# An antibody Fv against an archaeal Fido domain

The binder covers a largely helical surface where an exposed tryptophan and aliphatic side chains lie among lysines and arginines. The target is a Fido domain-containing protein from a Candidatus Aenigmatarchaeota archaeon. All structures and outcomes here are computed, and none has been checked by experiment.

Target sequence: MNSEYIISKDQIKWINRKYGGGLRSDAEIESALHLGKGKSAFRKIAYLWRAILVGHPFTDGNKRTALITALTMLKACKIKTGKKVNENLVSGIRKIAGENVTNVNRIERLIRYAVTGD

Starting Fv: VH: QVQLQESGPGLVKPSQTLSLTCTVSGYSITSGGIWNWIRQHPGKGLEWIGYINSSGSTEYNPSLKSRVTISRDTSKNQFSLKLSSVTAADTAVYYCARDTYDDFYWGQGTLVTVSS VL: DVVMTQSPLSLPVTLGQPASISCRSSQSLVPLSAVPGFEWFQQRPGQSPRLLIYGLSDRASGVPDRFSGSGSGTDFTLKISRVEAEDVGVYYCYQDFHPPATFGQGTKLEIK

This is the structural model for those sequences.
Amino acid sequence: MNSEYIISKDQIKWINRKYGGGLRSDAEIESALHLGKGKSAFRKIAYLWRAILVGHPFTDGNKRTALITALTMLKACKIKTGKKVNENLVSGIRKIAGENVTNVNRIERLIRYAVTGD
Amino acid sequence: QVQLQESGPGLVKPSQTLSLTCTVSGYSITSGGIWNWIRQHPGKGLEWIGYINSSGSTEYNPSLKSRVTISRDTSKNQFSLKLSSVTAADTAVYYCARDTYDDFYWGQGTLVTVSS
Amino acid sequence: DVVMTQSPLSLPVTLGQPASISCRSSQSLVPLSAVPGFEWFQQRPGQSPRLLIYGLSDRASGVPDRFSGSGSGTDFTLKISRVEAEDVGVYYCYQDFHPPATFGQGTKLEIK
């Protein structure tokens, strides 16, 4: 049963094609999807954000791809989003990219804070 | 609030190039979103022409690709459509539109008639 | 190209009654309820289209809750729970998950 996959590699690549440029390599995205198996929605997103925002699998649009990927996954899990959550996610994305954050626990905490305020 | 307004000649002769400009206010075309051209033929439905994204990359409908160029002027916050070698079949209302992950804003539309 | 087929093409409805518009895609659209790859648009007479539903089931800003969207795979539905006079117009389904972006033929909603 494939219930642990919220989003596919091909869906992430589609998002980027619309909002960015081309693919350099999808290896880090593939690895992030495997690492996220059996993990919470926030942890799954954190692995993907590290792959996208730090790994730069795309030639352009990595930040926008990370945002839309997170929003897609949160919605699929029926977790509320909206303007405030979106703004907080954007802020977290800028922090991760600007500081080159690789610690997945810290990335997950930024995502959880953006969504829940905790 | 983002607003889009199409401008250009309403009458174009066959074999010439149709040229339209979309002026965007309330949001920078380089800050995000997908900037589309879409047309609606008289008595028919909608047809996607193509887009330019916020980084300047383009995608075109394969049915029109040989005749279409979409470009931008970031200093004027505008993006433009050129459609070459027009025929009467290109008569339509032309819309520019901004596509984001949760919104889709349309311009007012401008009728372009291709006639001798 | 993905062909989007709407039915009915003409939909006369009595005020206050429900309405349902069907859209079928020629290829499976990935069932992502939050991805902006499937939308419904409304075009009132003499106006530009406006977004009604994005991501299969989310209402755009300012859209009344009598509008709802659902579906998955190849089958998608727009419902209006109680038709009002302002709902007259043409409704289009749209996808951009499989390039090129394509629209349905439109469904013209009229009051009987």
């Amino acid at each position: 049963m494939n219930s642990e996959y919220i989003i596919s590699k091909d869906q992430i690549k589609w998002i980027n094609r619309k909002y960015g440029g081309g693919l350099r390599s999808d290896a880090e995205i593939e690895s992030a999807l495997h690492l996220g198996k059996g993990k919470s929605a926030f942890r799954k997103i954190a692995y993907l954000w590290r792959a996208i925002l730090v790994g730069h699998p795309f030639t352009d649009g990595n930040k926008r791809t990370a945002l839309i990927t997170a929003l897609t996954m949160l919605k699929a899990c029926k977790i509320k989003t909206g303007k405030k959550v979106n703004e907080n996610l954007v802020s977290g994305i800028r922090k991760i990219a600007g500081e080159n954050v690789t610690n997945v626990n810290r990335i997950e905490r930024l995502i959880r804070y953006a969504v829940t305020g905790d | 609030q983002v607003q889009l307004q199409e401008s250009g000649p309403g009458l174009v002769k066959p074999s010439q190039t149709l040229s339209l400009t979309c002026t965007v206010s309330g949001y920078s075309i380089t800050s995000g979103g997908i900037w589309n051209w879409i047309r609606q033929h008289p008595g028919k439905g909608l047809e996607w022409i193509g887009y330019i994204n916020s980084s300047g990359s383009t995608e075109y409908n394969p049915s029109l690709k040989s005749r279409v160029t979409i470009s931008r002027d970031t200093s004027k916050n505008q993006f433009s459509l050129k459609l070459s070698s027009v025929t009467a079949a290109d008569t339509a209302v032309y819309y520019c539109a901004r596509d984001t992950y949760d919104d889709f804003y349309w311009g007012q539309g401008t009728l372009v008639t291709v006639s001798s | 190209d993905v062909v989007m087929t709407q039915s009915p093409l003409s939909l006369p409805v009595t005020l206050g009654q429900p309405a349902s518009i069907s859209c079928r895609s020629s290829q499976s659209l990935v069932p992502l309820s939050a991805v902006p790859g499937f939308e419904w648009f409304q075009q009132r007479p003499g106006q530009s289209p406006r977004l009604l539903i994005y991501g299969l089931s989310d209402r755009a800003s300012g859209v009344p809750d009598r509008f709802s969207g659902s579906g998955s795979g190849t089958d998608f539905t727009l419902k209006i729970s109680r038709v009002e006079a302002e709902d007259v117009g043409v409704y289009y389904c749209y996808q951009d998950f499989h390039p090129p972006a394509t629209f349905g033929q439109g469904t013209k909603l009229e009051i009987k």

HC and LC mark the binder's heavy and light chains, each numbered sequentially; residues without a chain label are the target's. At the outset, HC Asp99 and LC Asp96 form salt bridges with Lys18, LC Asp58 pairs with Lys75, and LC Phe97 lies against Gln11 and Trp14. The starting design is the first lead, and each candidate is built on the current lead and compared with it.

## Around the Trp14 helix

The first candidate, LC G37K/P99L, replaces a glycine that grazes Trp14 and a proline that grazes Arg17. It ranks about the same and is not kept. The lysine packs on Trp14 and the leucine on Arg17, so added contact alone does not appear to be enough.

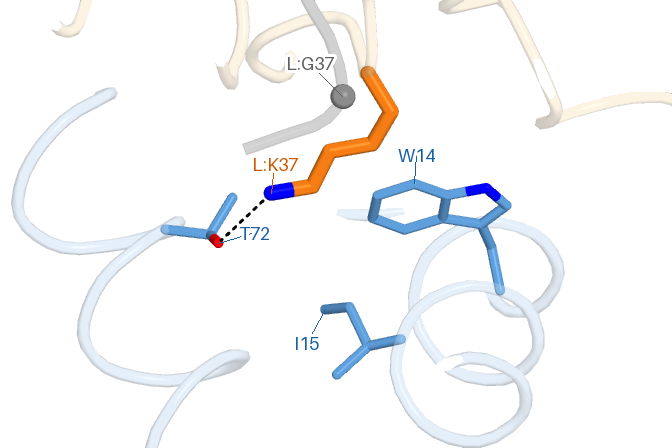
LC G37K beside Trp14, Ile15 and Thr72, with the old side chain gray, the new one orange and target residues blue. Each close-up shows one of several predicted models, with close polar atoms joined by dashes; the discussion ignores those that don't recur across predictions.

HC Y51W/Y101K changes a tyrosine at the edge of Arg17 and another that rests on Ile68 and Leu71. The candidate ranks worse, and its position on the target is uncertain. Putting a charge against a hydrophobic patch is a plausible cause, though the bulkier tryptophan may contribute.

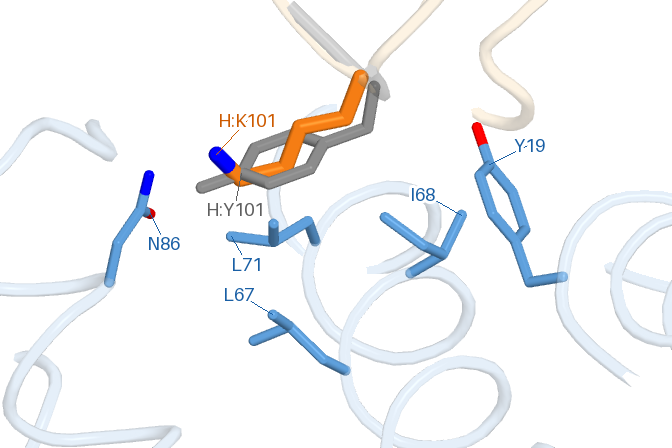
HC Y101K with Tyr19, Leu67, Ile68 and Leu71.

LC V30T swaps a valine that packs on Gln11 for a polar residue of similar shape. The ranking is essentially unchanged, and the valine stays. Threonine makes no lasting target contact, which suggests that this packing matters little.

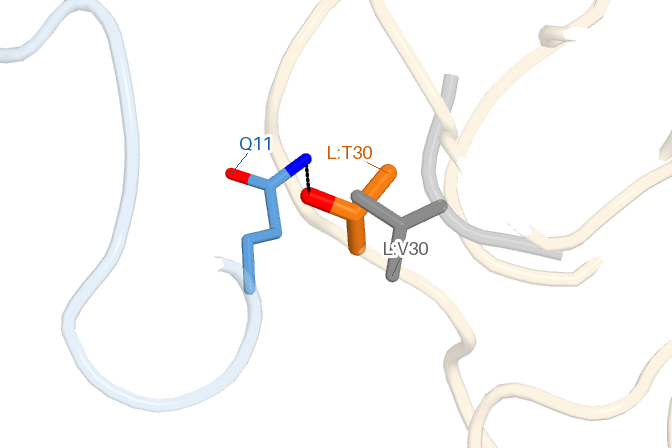
LC V30T next to Gln11.

HC S54F puts an aromatic ring in place of a CDR-H2 serine with no consistent target contact. The modelled interface deteriorates. No reliable binding arrangement emerges, so contacts cannot explain the result, although the ring may be too large here.

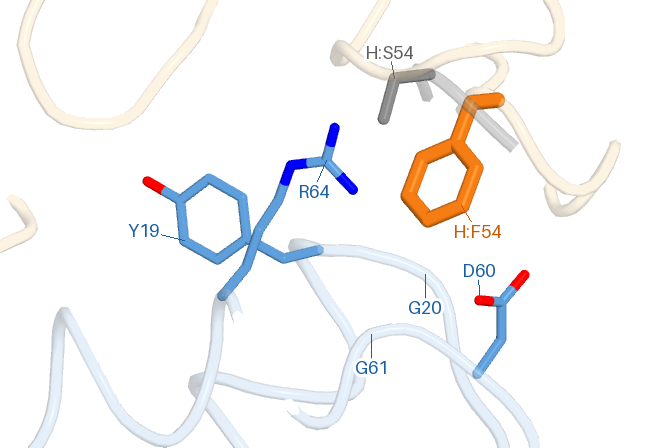
HC S54F near Tyr19, Gly20, Asp60 and Arg64.

In HC S57N with LC P36L, the serine is clear of the target and the proline only brushes Trp14 and Lys18. This candidate ranks better and becomes the current lead. The leucine packs on Gln11, Trp14 and Ile15, while the asparagine just reaches Gly20. Filling a hydrophobic stretch of the helix is the likelier explanation, but neither substitution is tested alone.

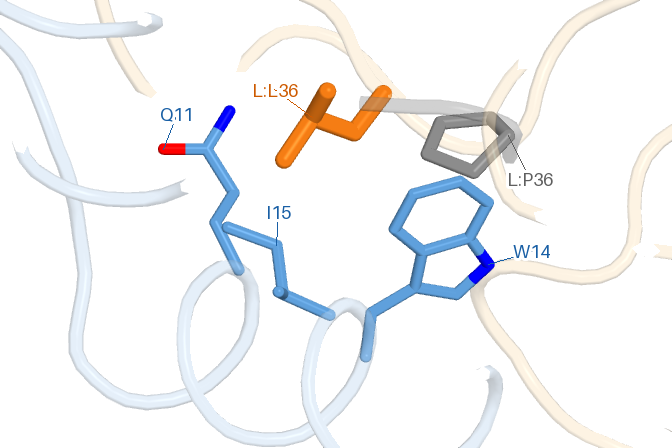
LC P36L against Gln11, Trp14 and Ile15, with the old binder laid onto the new pose.

## Arg17, Lys18 and the adjoining loop

HC I34E introduces an acid where isoleucine packs on Lys18. The modelled interface improves, and the substitution is carried forward. Glutamate keeps that packing and forms salt bridges with Arg17 and Lys18; LC Asp96 now pairs with Arg17 too. Matching the basic patch probably outweighs the loss of a hydrogen bond from HC Ser55 to Asp60.

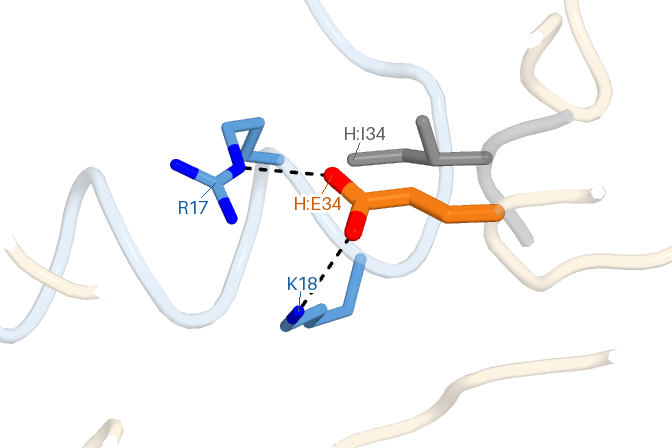
HC I34E facing Arg17 and Lys18.

HC G33I with LC D96T alters two residues on the same patch. The glycine shares a backbone hydrogen bond with Lys18, and the aspartate hydrogen-bonds to Trp14 and pairs with Arg17 and Lys18. The result is a large predicted loss. Isoleucine barely reaches Lys18 and Tyr19, threonine only skims Trp14, and HC Glu34 loses its bridge to Arg17. Either substitution could be responsible for dismantling this polar network.

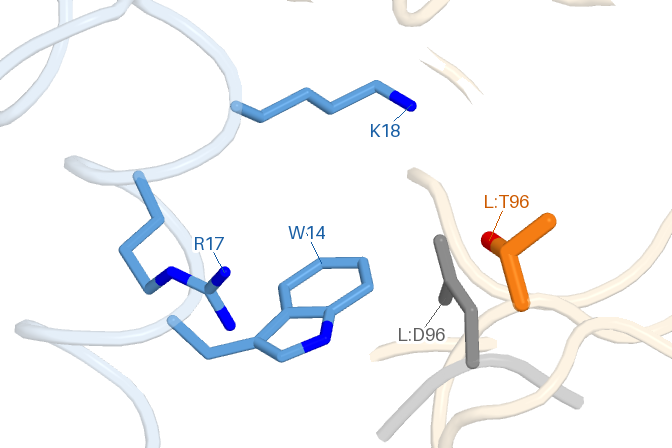
LC D96T with Trp14, Arg17 and Lys18.

HC S54F is tried on the current lead, where the serine lightly touches Tyr19 and Gly20. It ranks far lower. The ring does pack on both residues, so the contacts offer no clear explanation; both trials of this substitution fit a site that accommodates bulk poorly.

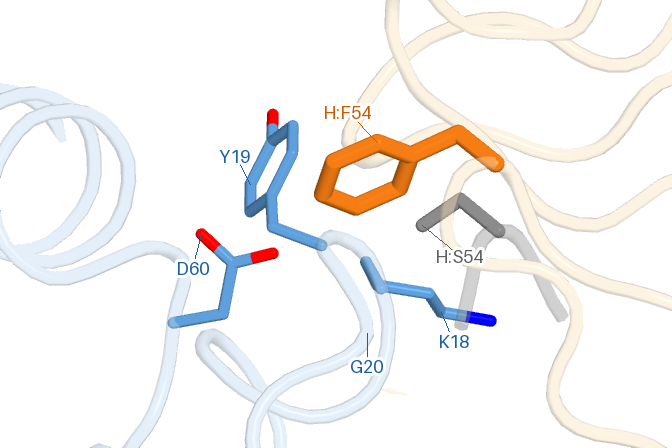
HC S54F beside Lys18, Tyr19, Gly20 and Asp60.

## The target's N-terminal segment and the helix beside it

The next candidate combines HC T100D with LC S33K/A34V/F97L. The threonine grazes Lys18 and Tyr19, the serine hydrogen-bonds to the Ile6 backbone, the alanine's backbone bonds to Ile6 and Gln11, and the phenylalanine covers Asp10, Gln11 and Trp14. It is expected to be a weaker binder. Both bonds to Ile6 disappear, although valine packs on Ile6 and Thr72. Aspartate and lysine make only glancing contact, and leucine keeps the ring's partners. The cost cannot be assigned from this candidate alone.

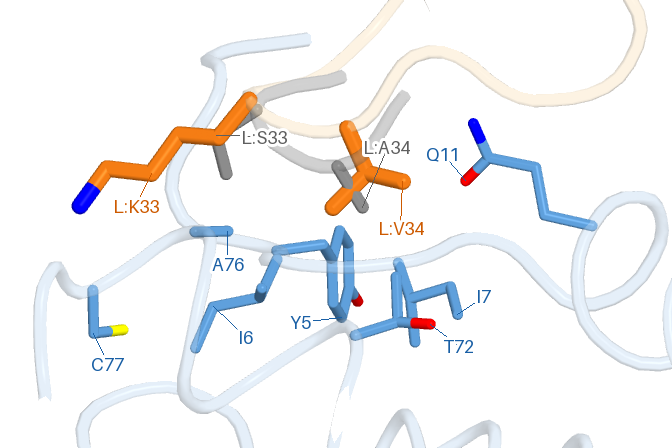
LC S33K/A34V near Tyr5, Ile6, Thr72 and Ala76.

LC S33K on its own replaces the serine bonded to the Ile6 backbone. It gives a predicted gain and joins the lead. Lysine packs on Ile6, presumably through the hydrocarbon part of its side chain, and HC Glu34 gains packing on Arg17. The preceding loss therefore probably comes from the other substitutions or their combination.

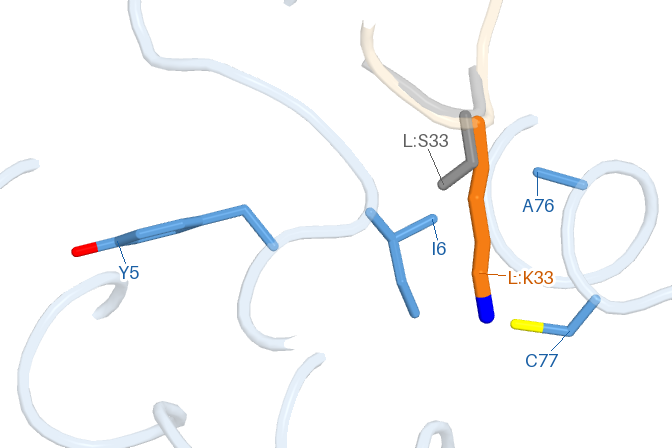
LC S33K with Tyr5, Ile6, Ala76 and Cys77.

HC S54E with LC D96N changes the serine bordering Tyr19 and Gly20 and the aspartate that engages Trp14, Arg17 and Lys18. The modelled interface deteriorates sharply. Glutamate packs on Tyr19 and Gly20 and bonds to the Gly20 backbone, but asparagine holds only a backbone hydrogen bond to Trp14. As with threonine, the salt bridges vanish, pointing to a need for negative charge at LC 96. Enlarging HC 54 may also hurt.

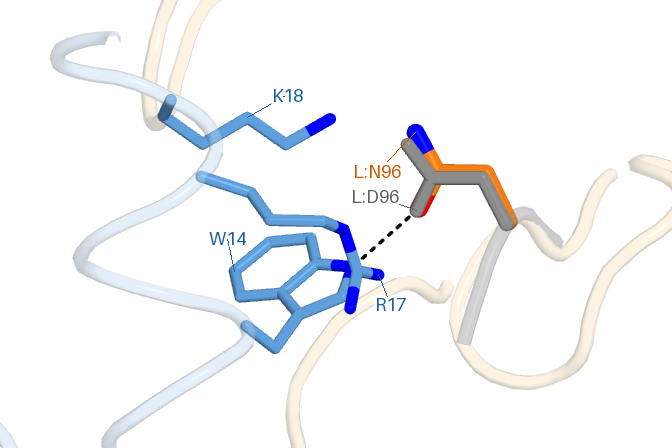
LC D96N beside Trp14, Arg17 and Lys18.

HC S55G with LC A34I removes a serine hydrogen-bonded to the Gly20 backbone and enlarges the alanine whose backbone bonds to Ile6 and Gln11. The ranking holds level, and the lead is unchanged. Isoleucine packs on Ile6, Ile7, Thr72 and Ala76 but gives up the backbone bond to Ile6, perhaps an even trade. Glycine barely meets Gly20, and HC Ser54 takes over the hydrogen bond there.

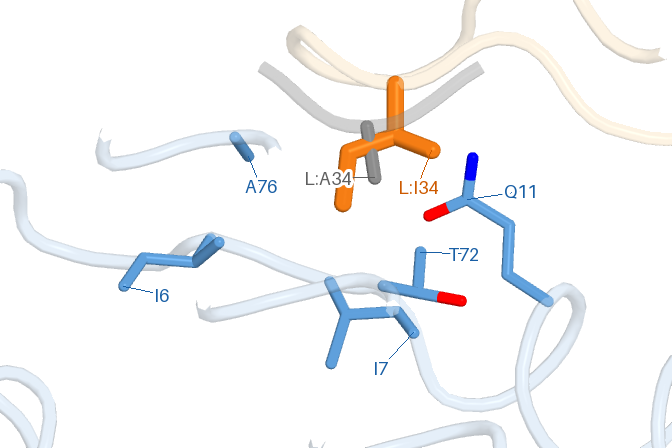
LC A34I among Ile6, Ile7, Gln11, Thr72 and Ala76.

## CDR-L3, CDR-L1 and their heavy-chain neighbours

LC F97L, now alone, replaces the ring lying across Asp10, Gln11 and Trp14. The candidate is expected to be a much weaker binder. Leucine touches the same residues, while HC Ser31 loses its bond to Arg64 and LC Asp58 its packing on Lys75. A broad, flat ring probably seats the Fv against the helix in a way leucine cannot.

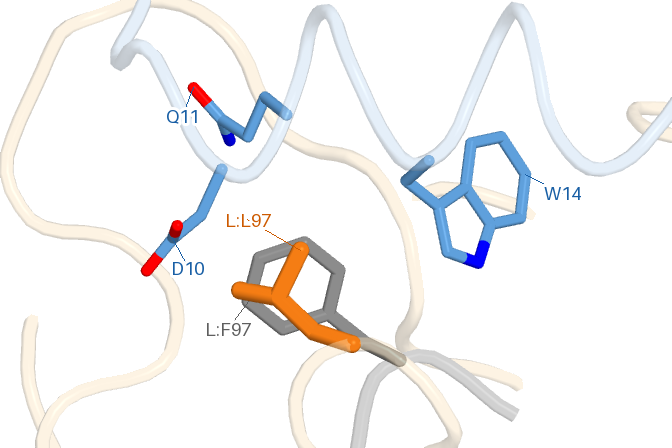
LC F97L against Asp10, Gln11 and Trp14.

HC T100I comes with LC L32K/A34S/G37F. The threonine and glycine lightly touch Lys18 and Trp14 respectively, the leucine lies along Tyr5 to Ser8, and the alanine makes its backbone bonds to Ile6 and Gln11. This combination ranks far worse, with no dependable placement on the target. Reshaping so much of CDR-L1 may disrupt the loop, but there are no contacts to identify a cause.

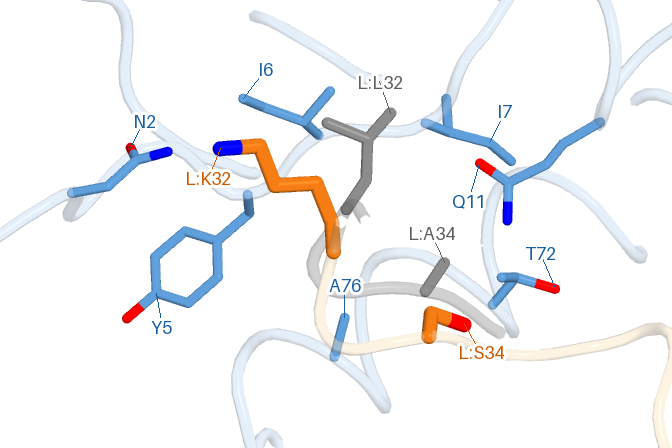
LC L32K/A34S near Tyr5, Ile6, Ile7 and Gln11.

LC A34I/F97L pairs changes to the alanine bonded to Ile6 and Gln11 and the phenylalanine over Asp10, Gln11 and Trp14. It ranks lower. Isoleucine again trades the Ile6 backbone bond for packing, and leucine retains Gln11 and Trp14 but not Asp10. Given the result for F97L alone, the missing ring is the likely cause.

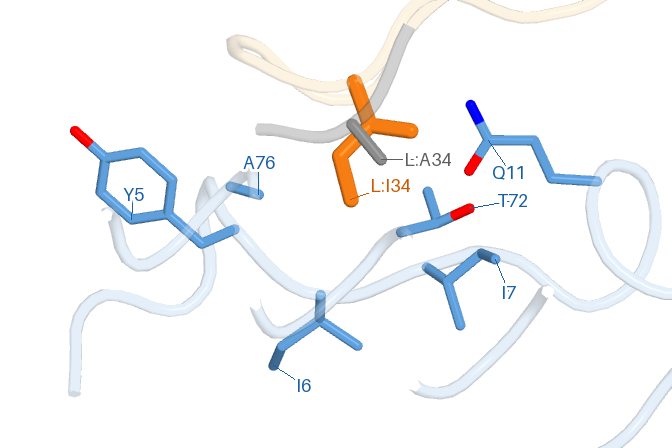
LC A34I with Ile6, Ile7, Thr72 and Ala76.

LC V30S shortens a valine that has no stable target contact in the current lead. A large predicted loss follows. Serine makes no steady contact either, but the binder shifts: LC Leu32 leaves Ile6 and gains Gln11, and HC Glu34 lets go of Arg17. Since threonine is tolerated in the starting design, a branched side chain here may support the shape of CDR-L1.

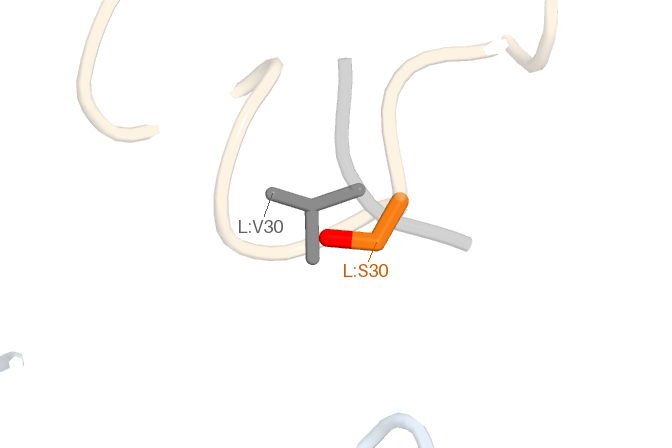
LC V30S, with the old binder laid onto the new pose and no target residue near enough to draw.

HC S55G/T100D with LC P31K/L32S changes the serine bonded to Gly20, the threonine grazing Lys18, a proline away from the target and the leucine along Tyr5 to Ser8. The candidate ranks higher and becomes the lead. LC Ser32 packs on Tyr5 and Ile7 and hydrogen-bonds to Gln11 and the Ile6 backbone, while HC Asp100 bonds to Tyr19. The glycine only brushes Gly20 and the lysine makes no steady contact. Nearby, HC Tyr51 packs on Arg17, and HC Asn53 and HC Ser54 bond to the backbone of Arg17 and Lys18 respectively. The new hydrogen bonds plausibly explain the gain, though no single substitution can be credited.

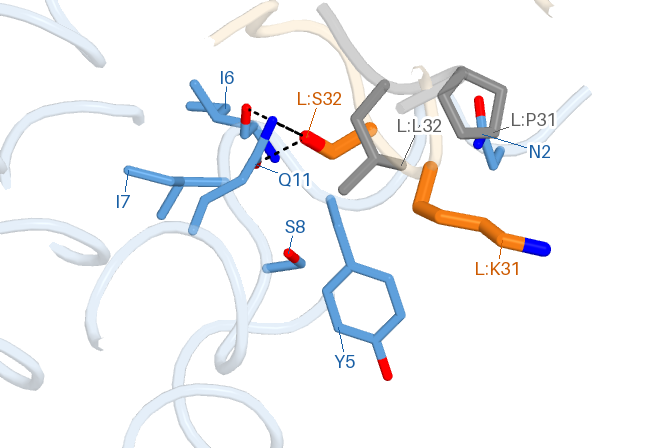
LC P31K/L32S beside Tyr5, Ile6, Ile7, Ser8 and Gln11.

## The assembled interface

This lead is the best design overall and ranks far better than the start, with a confidently predicted interface. It carries HC I34E/S55G/S57N/T100D and LC P31K/L32S/S33K/P36L.

Final Fv: VH: QVQLQESGPGLVKPSQTLSLTCTVSGYSITSGGEWNWIRQHPGKGLEWIGYINSGGNTEYNPSLKSRVTISRDTSKNQFSLKLSSVTAADTAVYYCARDDYDDFYWGQGTLVTVSS VL: DVVMTQSPLSLPVTLGQPASISCRSSQSLVKSKAVLGFEWFQQRPGQSPRLLIYGLSDRASGVPDRFSGSGSGTDFTLKISRVEAEDVGVYYCYQDFHPPATFGQGTKLEIK

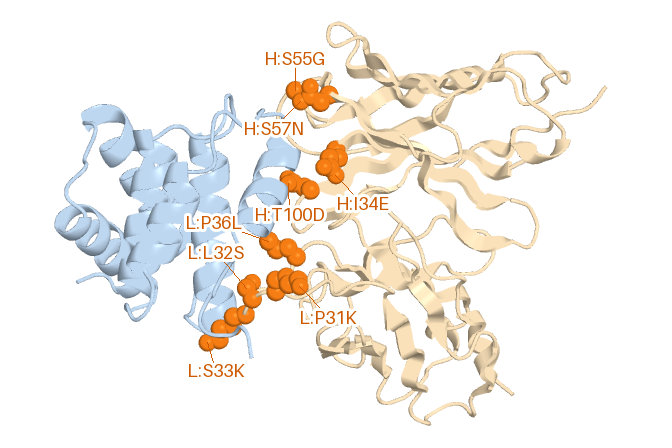
The whole final complex, with the target pale blue, the binder pale orange and side chains that differ from the start as orange spheres.

## What the target wants

The predictions favor acids around Arg17 and Lys18, supplied by HC Glu34 and LC Asp96, with HC Asp99 also pairing with Lys18. They favor an aromatic ring at LC 97 over Asp10, Gln11 and Trp14. Less directly, they support leucine at LC 36 against Trp14 and Ile15, and tyrosine at HC 101 against Trp14 and Ile68. Along Tyr5 to Ile7, the preferred CDR-L1 combines hydrogen bonds from LC Ser32 and the LC Ala34 backbone with packing by LC Lys33.

On the same computed evidence, avoid bulk at HC 54, leucine at LC 97 and serine at LC 30. Neutralizing LC Asp96 or replacing HC Gly33 or HC Tyr101 also looks risky, although these changes are tested only in combination. Extra packing is not reliably a predicted gain, particularly where it costs a backbone hydrogen bond.